Q: What surface of the target, a DUF3052 domain-containing protein, does the nanobody cover?

A: A patch of strands with neighbouring helices and loops. Every structure and binding verdict here comes from prediction, not measurement.

Q: The target is: MSSTMSLAKKLNLKDGMKVRVVGKPADIDLDDVAVTSSPQAQALLVFVKTLAEVDAKCAPLIEAAKADRLAWAAYPKAGQMGTDLNRDVLWNHLEKQGIQGVRLVSIDAVWSAMRFRPAK

The starting nanobody is: EVQLVESGGGLVQAGGSLRLFCAASGFDFDDYTDSWLRQAPGKRREWVALIDIFDKISYADSVKDRFTISRDNAKNTVSLQMNSLKPEDTAIYFCARTNSLVPGTGVSSYDYWGQGTQVTVSS

A model of the two together, with the target as the first chain:
Amino acid sequence: MSSTMSLAKKLNLKDGMKVRVVGKPADIDLDDVAVTSSPQAQALLVFVKTLAEVDAKCAPLIEAAKADRLAWAAYPKAGQMGTDLNRDVLWNHLEKQGIQGVRLVSIDAVWSAMRFRPAK
Amino acid sequence: EVQLVESGGGLVQAGGSLRLFCAASGFDFDDYTDSWLRQAPGKRREWVALIDIFDKISYADSVKDRFTISRDNAKNTVSLQMNSLKPEDTAIYFCARTNSLVPGTGVSSYDYWGQGTQVTVSS
Repeated sequence: MSSTMSLAKKLNLKDGMKVRVVGKPADIDLDDVAVTSSPQAQALLVFVKTLAEVDAKCAPLIEAAKADRLAWAAYPKAGQMGTDLNRDVLWNHLEKQGIQGVRLVSIDAVWSAMRFRPAK
Repeated sequence: EVQLVESGGGLVQAGGSLRLFCAASGFDFDDYTDSWLRQAPGKRREWVALIDIFDKISYADSVKDRFTISRDNAKNTVSLQMNSLKPEDTAIYFCARTNSLVPGTGVSSYDYWGQGTQVTVSS
């Protein structure tokens, strides 16, 4: 099923904004999203499959969210991948690290993304 | 383009029933909280009911046990069954939708809105 909204628009990327991407699976295309390796990027997208991967990969996500940059964690949708990670686990775990999940978007049939901002 | 369209409003006698429908189109997925709000003449828009992304349902105290919200994700519709209607239920009813994980019950909590459907309950 095709989407009428581009991935860049779903992720709230303004014209010319590039995304630092961490841990992207090989089978996902980000064709309409400009990618950068810059640690100063205004947007970050970190792919995590399990709770252990959240601990291993999300330090730059936490830093980006605390700087109030566009900070997204991509995670498997319910019923995908047989993982110990889900929306509530991700949200609760990162809240304890000082960032709060505030938005959900769909990337594709397998992956969703959650935006984080500083916790109050 | 995303769109929400309400239908099913009308005039009904007190004690009667009415069912509202909200048709969603152009949205990708079931990743939304869906809600009904209403606005009586001269009053602020107030929250009525919601069904969240996990299908958890909540109601305003004023409509609890009389109204039932439901959602059919295959048809992209949200419904509000309204029973035992009272004159104070007279309002324009709006469906609204948000992808926020911390939705409130206020107007500012919702990203997408229908145009509204009028419900009038006569005594």

Numbering is sequential along each chain, and residues are the binder's unless marked as the target's. Do Asp31 to Gln in CDR1, Phe54 to Gln in CDR2 and Thr98 to Tyr in CDR3 tighten or loosen the modelled complex?

A: The starting design, our incumbent, has no reliable placement on the target, so its contacts are unknown. These mutations loosen the modelled complex and leave its arrangement uncertain.

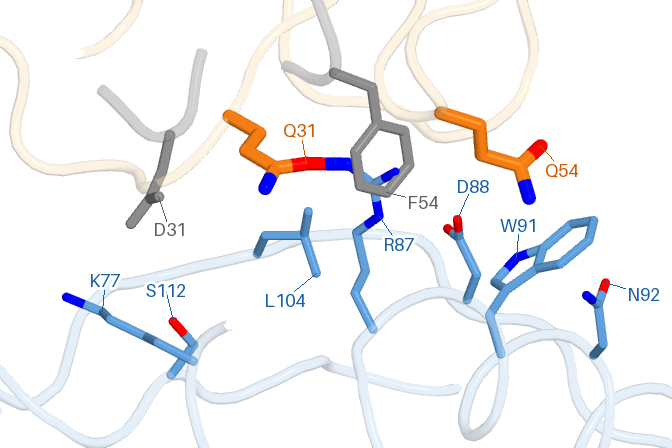
Asp31 to Gln and Phe54 to Gln, old side chains gray and new ones orange, with target Arg87 and Trp91 in blue. Only one of the repeated predictions is pictured each time, with dashes for its possible hydrogen bonds; the text goes by what most predictions agree on, which may be fewer bonds.

Q: Would Asp31 to Gln, Phe54 to Ile and CDR3's Leu101 to Asp mature affinity?

A: No, they erode predicted affinity, with no dependable pose to show why.

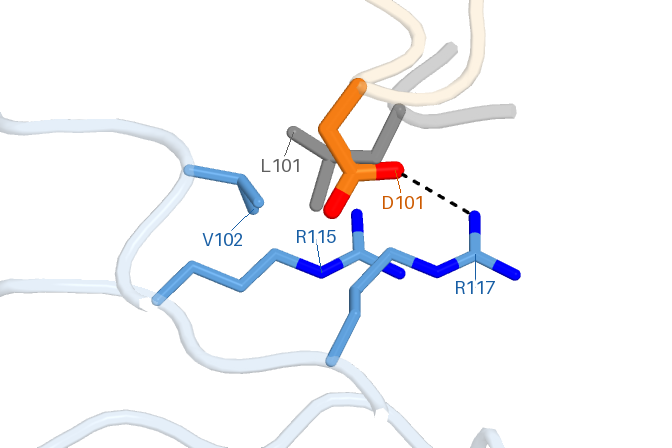
Leu101 to Asp with target Val102 and Arg115, the old binder overlaid on the new pose.

Q: Do CDR1's Phe29 to Gly and CDR2's Ile53 to Thr and Phe54 to Leu render the binder less effective?

A: Yes, in the prediction. All three trim hydrophobic side chains, but their contacts remain unknown.

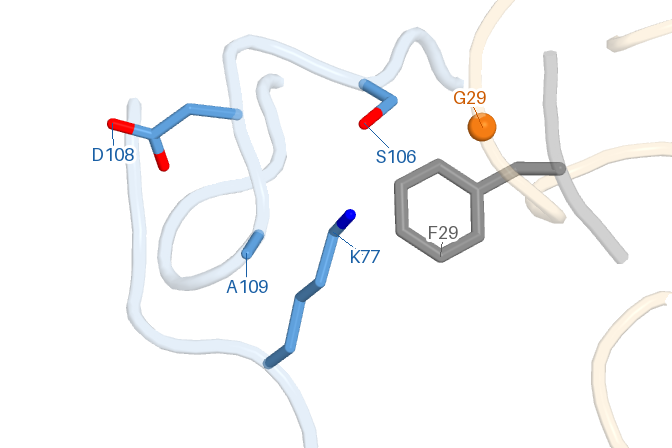
Phe29 to Gly with target Lys77 and Ser106.

Q: Do Phe29 to Arg, Phe54 to Leu and CDR3's Asp111 to Glu tighten or loosen the complex?

A: They loosen it in the model, and placement stays unresolved.

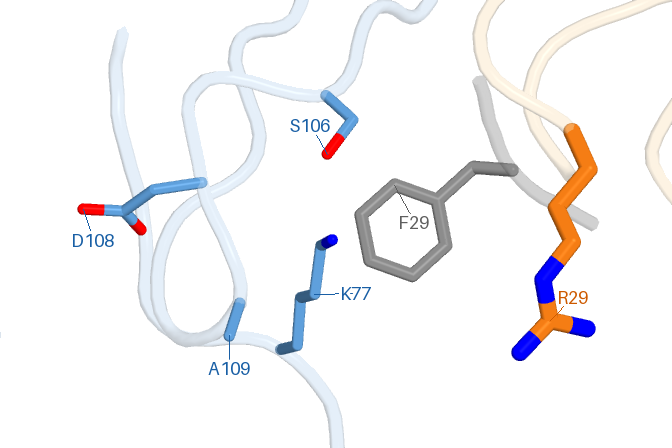
Phe29 to Arg with target Lys77 and Asp108.

Q: Are Asp31 to Glu, Leu101 to Phe and Asp111 to Gly affinity-maturing?

A: No, computed affinity falls, again without a trustworthy pose.

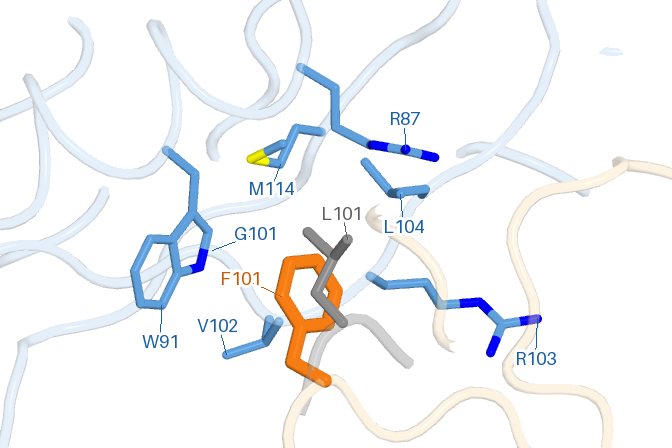
Leu101 to Phe with target Trp91 and Leu104.

Q: Is binding less effective with CDR1's Asp28 to His, CDR2's Phe54 to Tyr and CDR3's Val102 to His?

A: Yes, predicted binding suffers. The geometry is too uncertain to supply a reason.

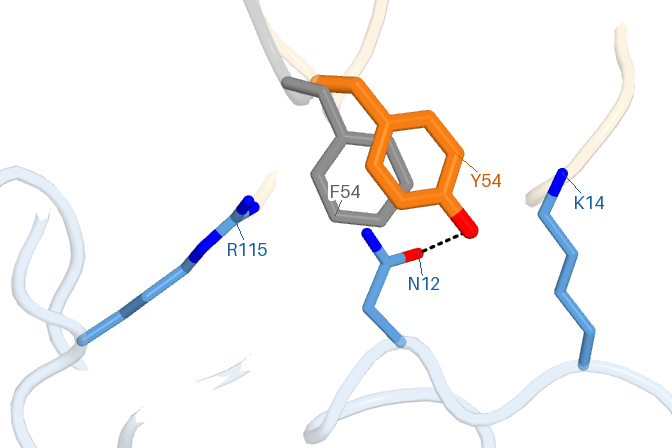
Phe54 to Tyr with target Asn12 and Lys14, the old binder overlaid on the new pose.

Q: Is the complex tighter or looser with Phe29 to Glu, Phe54 to Tyr and CDR3's Asn99 to Tyr?

A: Looser, as modelled, and the binder's position remains unclear.

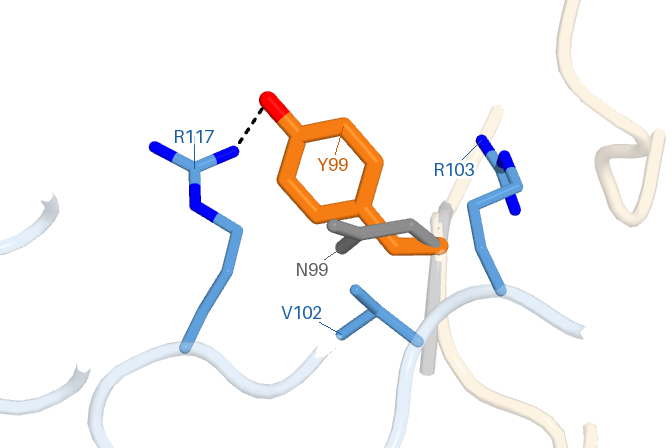
Asn99 to Tyr with target Val102 and Arg103, the old binder overlaid on the new pose.

Q: Would CDR1's Gly26 to Arg and Asp28 to Ala, with Phe54 to Pro, mature affinity?

A: No, expected affinity declines. Proline restricts the backbone, but no credible pose ties the loss to that.

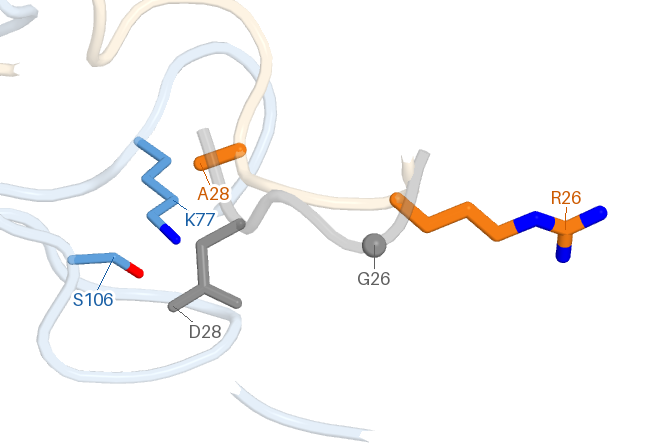
Asp28 to Ala and Gly26 to Arg with target Lys77 and Ser106, the old binder overlaid on the new pose.

Q: Do Asp28 to Lys, Phe29 to Ser and Ile53 to Phe make a less effective binder?

A: Yes, by prediction. CDR1 becomes less acidic, though what it faces is unsettled.

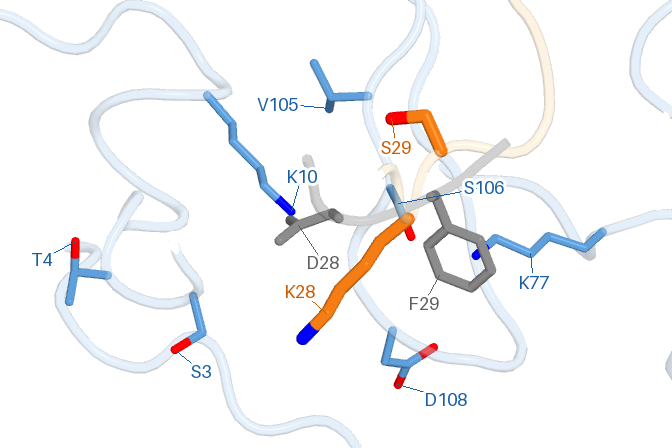
Phe29 to Ser and Asp28 to Lys with target Lys10 and Ser106.

Q: Do Phe29 to Asp, Asp31 to Ser and CDR3's Ser100 to Asn tighten or loosen the complex?

A: They tighten the modelled complex, and this design becomes the incumbent. A credible pose emerges: Asp29 rests against target Val105 and Ser106, hydrogen-bonding to the latter's backbone. Ser31 hydrogen-bonds to target Arg87, and Asn100 to target Arg103. Short polar side chains plausibly suit this exposed backbone and these arginines, though no mutation earns the credit alone.

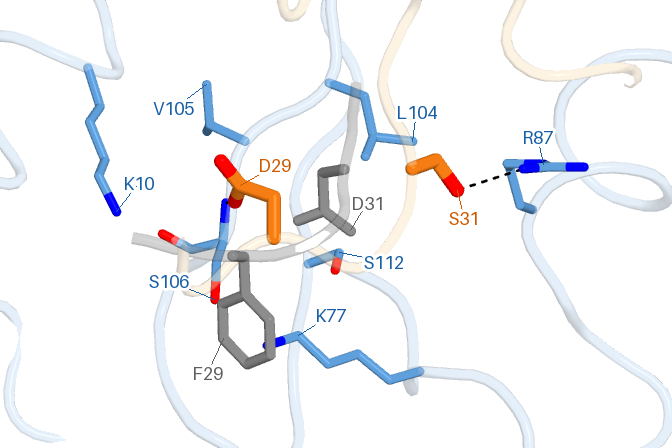
Phe29 to Asp and Asp31 to Ser with target Arg87, Val105 and Ser106.

Q: On that incumbent, would Ile53 to Leu, with Val107 to Thr and Ser108 to Asp in CDR3, mature affinity?

A: Ile53 lies against target Arg87 and hydrogen-bonds to it through its own backbone; the other two have no lasting target contact. Predicted affinity erodes. Leu53 keeps the bond but loses the packing, which need not be the cause.

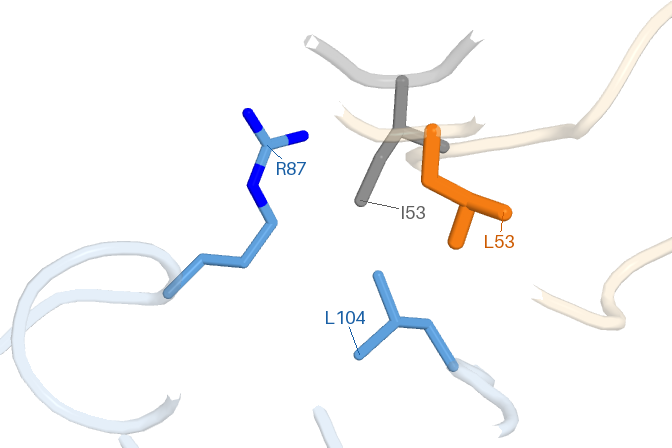
Ile53 to Leu with target Arg87 and Leu104.

Q: Do Asp29 to Met, Asn99 to Gln and Asn100 to Glu render the binder less effective?

A: Asp29 bonds to target Ser106 and Asn100 to target Arg103, while Asn99 touches that arginine and hydrogen-bonds to the backbone of target Leu104. The design is predicted to be far less effective, and the pose becomes unreliable. All three side chains lengthen, perhaps overshooting close-range hydrogen bonds.

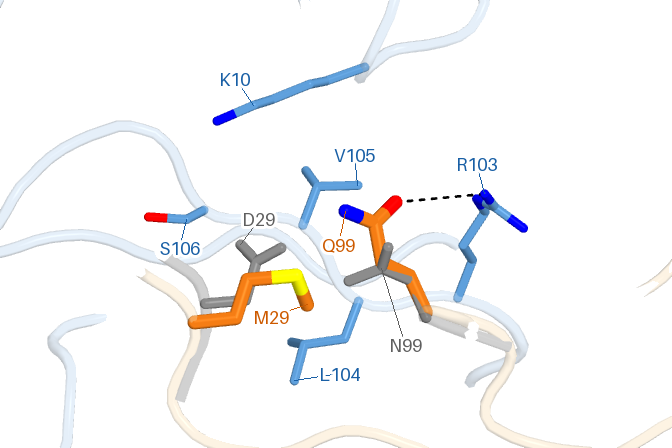
Asn99 to Gln and Asp29 to Met with target Arg103, Leu104 and Ser106.

Q: Do CDR1's Asp30 to Trp, plus Phe54 to Glu and Leu101 to Phe, tighten or loosen the complex?

A: Asp30 touches target Lys77, and Phe54 target Asp88 and Trp91. Leu101 lies over target Gly101 through Leu104 and Met114, pairing backbones with target Val102. The modelled complex loosens greatly and loses its defined pose. Putting a charge against tryptophan may be costly, as may the added bulk elsewhere.

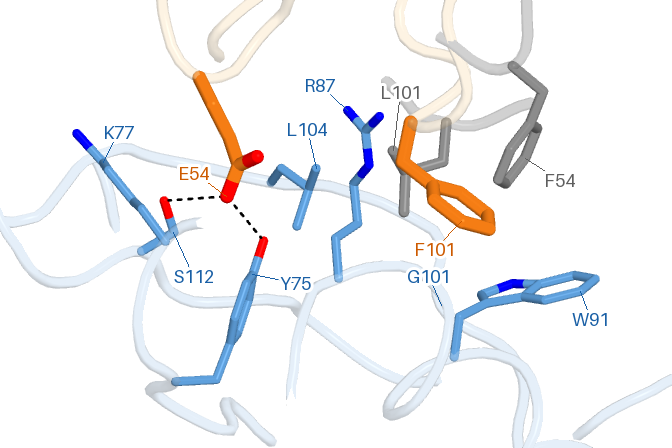
Leu101 to Phe and Phe54 to Glu with target Trp91 and Leu104.

Q: Would Ile53 to Leu, with CDR3's Thr105 to Gly and Val107 to Thr, be affinity-maturing?

A: Of these, only Ile53 steadily touches the target, at Arg87. Yes, predicted affinity matures, making this the incumbent. Leu53 keeps the backbone bond and meets target Arg103 and Leu104. Phe54 gains target Gly101, Leu104 and Met114, while Leu101 gives up target Gly101, Arg103 and Leu104.

This repacking may help. Yet Leu53 and Thr107 also appear in the losing design with Asp108, so the difference lies in adding Gly105, keeping Ser108, or both, perhaps through loop shape.

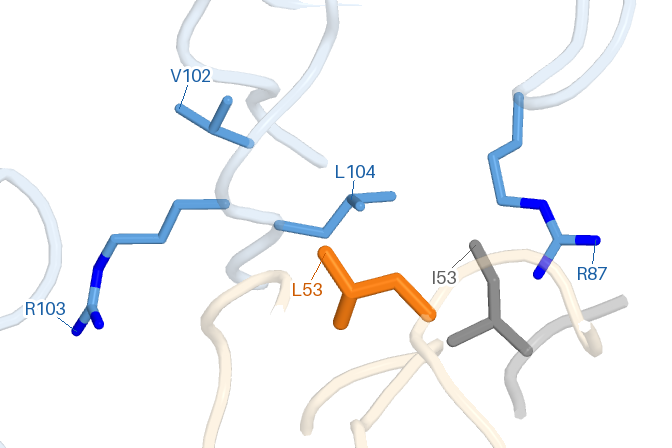
Ile53 to Leu with target Arg87, Arg103 and Leu104.

Q: Is the binder less effective with Asp29 to Tyr, Leu53 to Phe and CDR3's Tyr112 to Asn?

A: Asp29 now also forms a salt bridge with target Lys10, Leu53 sits against target Arg103 and Leu104, and Tyr112 grazes target Ser2 through Met5. Predicted binding is far less effective, with no convincing pose. Losing the bridge or crowding the strand with rings could explain it.

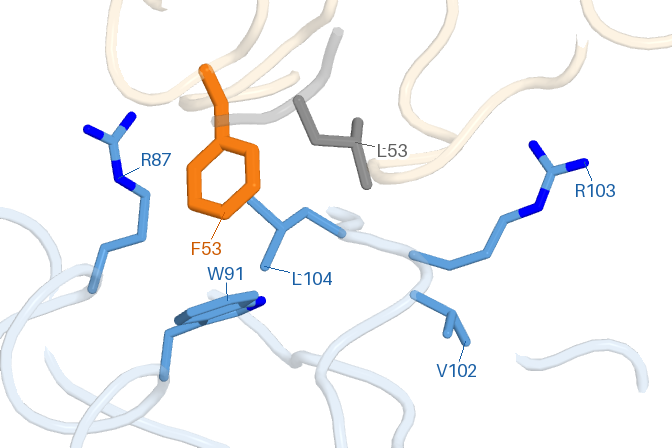
Leu53 to Phe with target Arg87, Arg103 and Leu104.

Q: Do Asp28 to Tyr, Asp29 to His and Asn99 to Tyr tighten or loosen the complex?

A: Both aspartates pair with target Lys10 and hydrogen-bond to target Ser106. Asn99 bonds to target Leu104 and touches its neighbours. The computed complex is much looser, its arrangement uncertain. The lysine loses both acidic partners, and tyrosine probably cannot reproduce asparagine's fit.

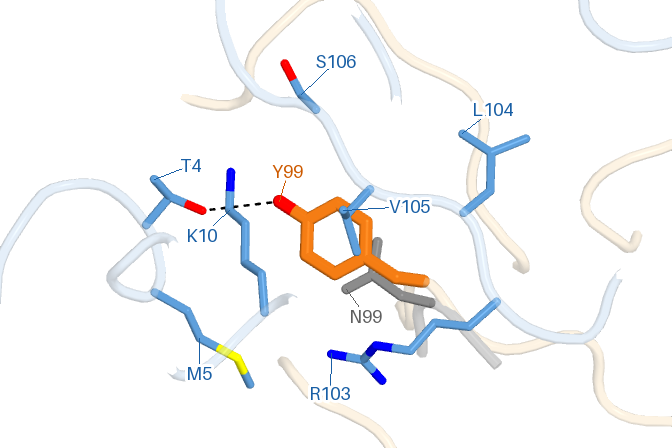
Asn99 to Tyr with target Arg103, Leu104 and Val105.

Q: Would Pro103 to Thr, Gly106 to Arg and Ser109 to Gly, all in CDR3, mature affinity?

A: None of the old residues holds a target contact. Yes, predicted affinity improves, and this becomes the incumbent. The replacements make no stable contact either, although CDR2's Lys56 now meets target Trp91. The effect may be indirect; the contacts do not establish a cause.

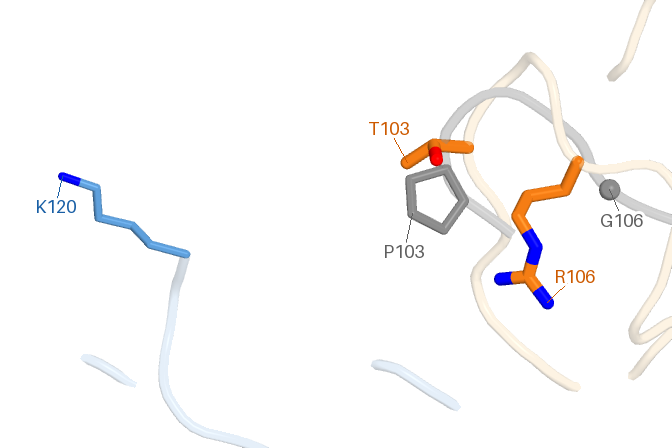
Pro103 to Thr and Gly106 to Arg with target Lys120.

Q: Which design is best overall?

A: This incumbent, carrying Asp29, Ser31, Leu53, Asn100, Thr103, Gly105, Arg106, Thr107 and Gly109. It is predicted to bind far better than the start, with moderate confidence in the interface.

Its sequence is: EVQLVESGGGLVQAGGSLRLFCAASGFDDDSYTDSWLRQAPGKRREWVALIDLFDKISYADSVKDRFTISRDNAKNTVSLQMNSLKPEDTAIYFCARTNNLVTGGRTSGYDYWGQGTQVTVSS

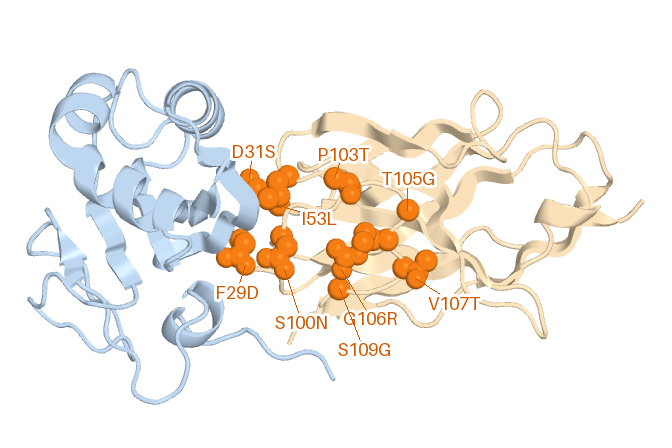
The whole final complex, target pale blue and binder pale orange, with side chains that differ from the start as orange spheres.

Q: What does this target want from a binder?

A: The predictions favor acids beside its basic residues: Asp28 and Asp29 at target Lys10, and CDR2's Asp55 at target Arg87. They favor short hydrogen-bonding side chains, with Asp30 at target Ser112, Ser31 at target Arg87, and Asn99 and Asn100 along target Arg103 and Leu104. Hydrophobic Leu53 and Phe54 cover target Leu104, with Phe54 also reaching target Trp91 and Met114, while Leu101 pairs backbones with target Val102.

They disfavor replacing Phe54 or Leu101, enlarging Asn99, or removing the acids at positions 28 to 30. Even Glu29 appears in a losing design, so length may matter alongside charge. Because the mutations come in groups, each of these preferences remains an inference.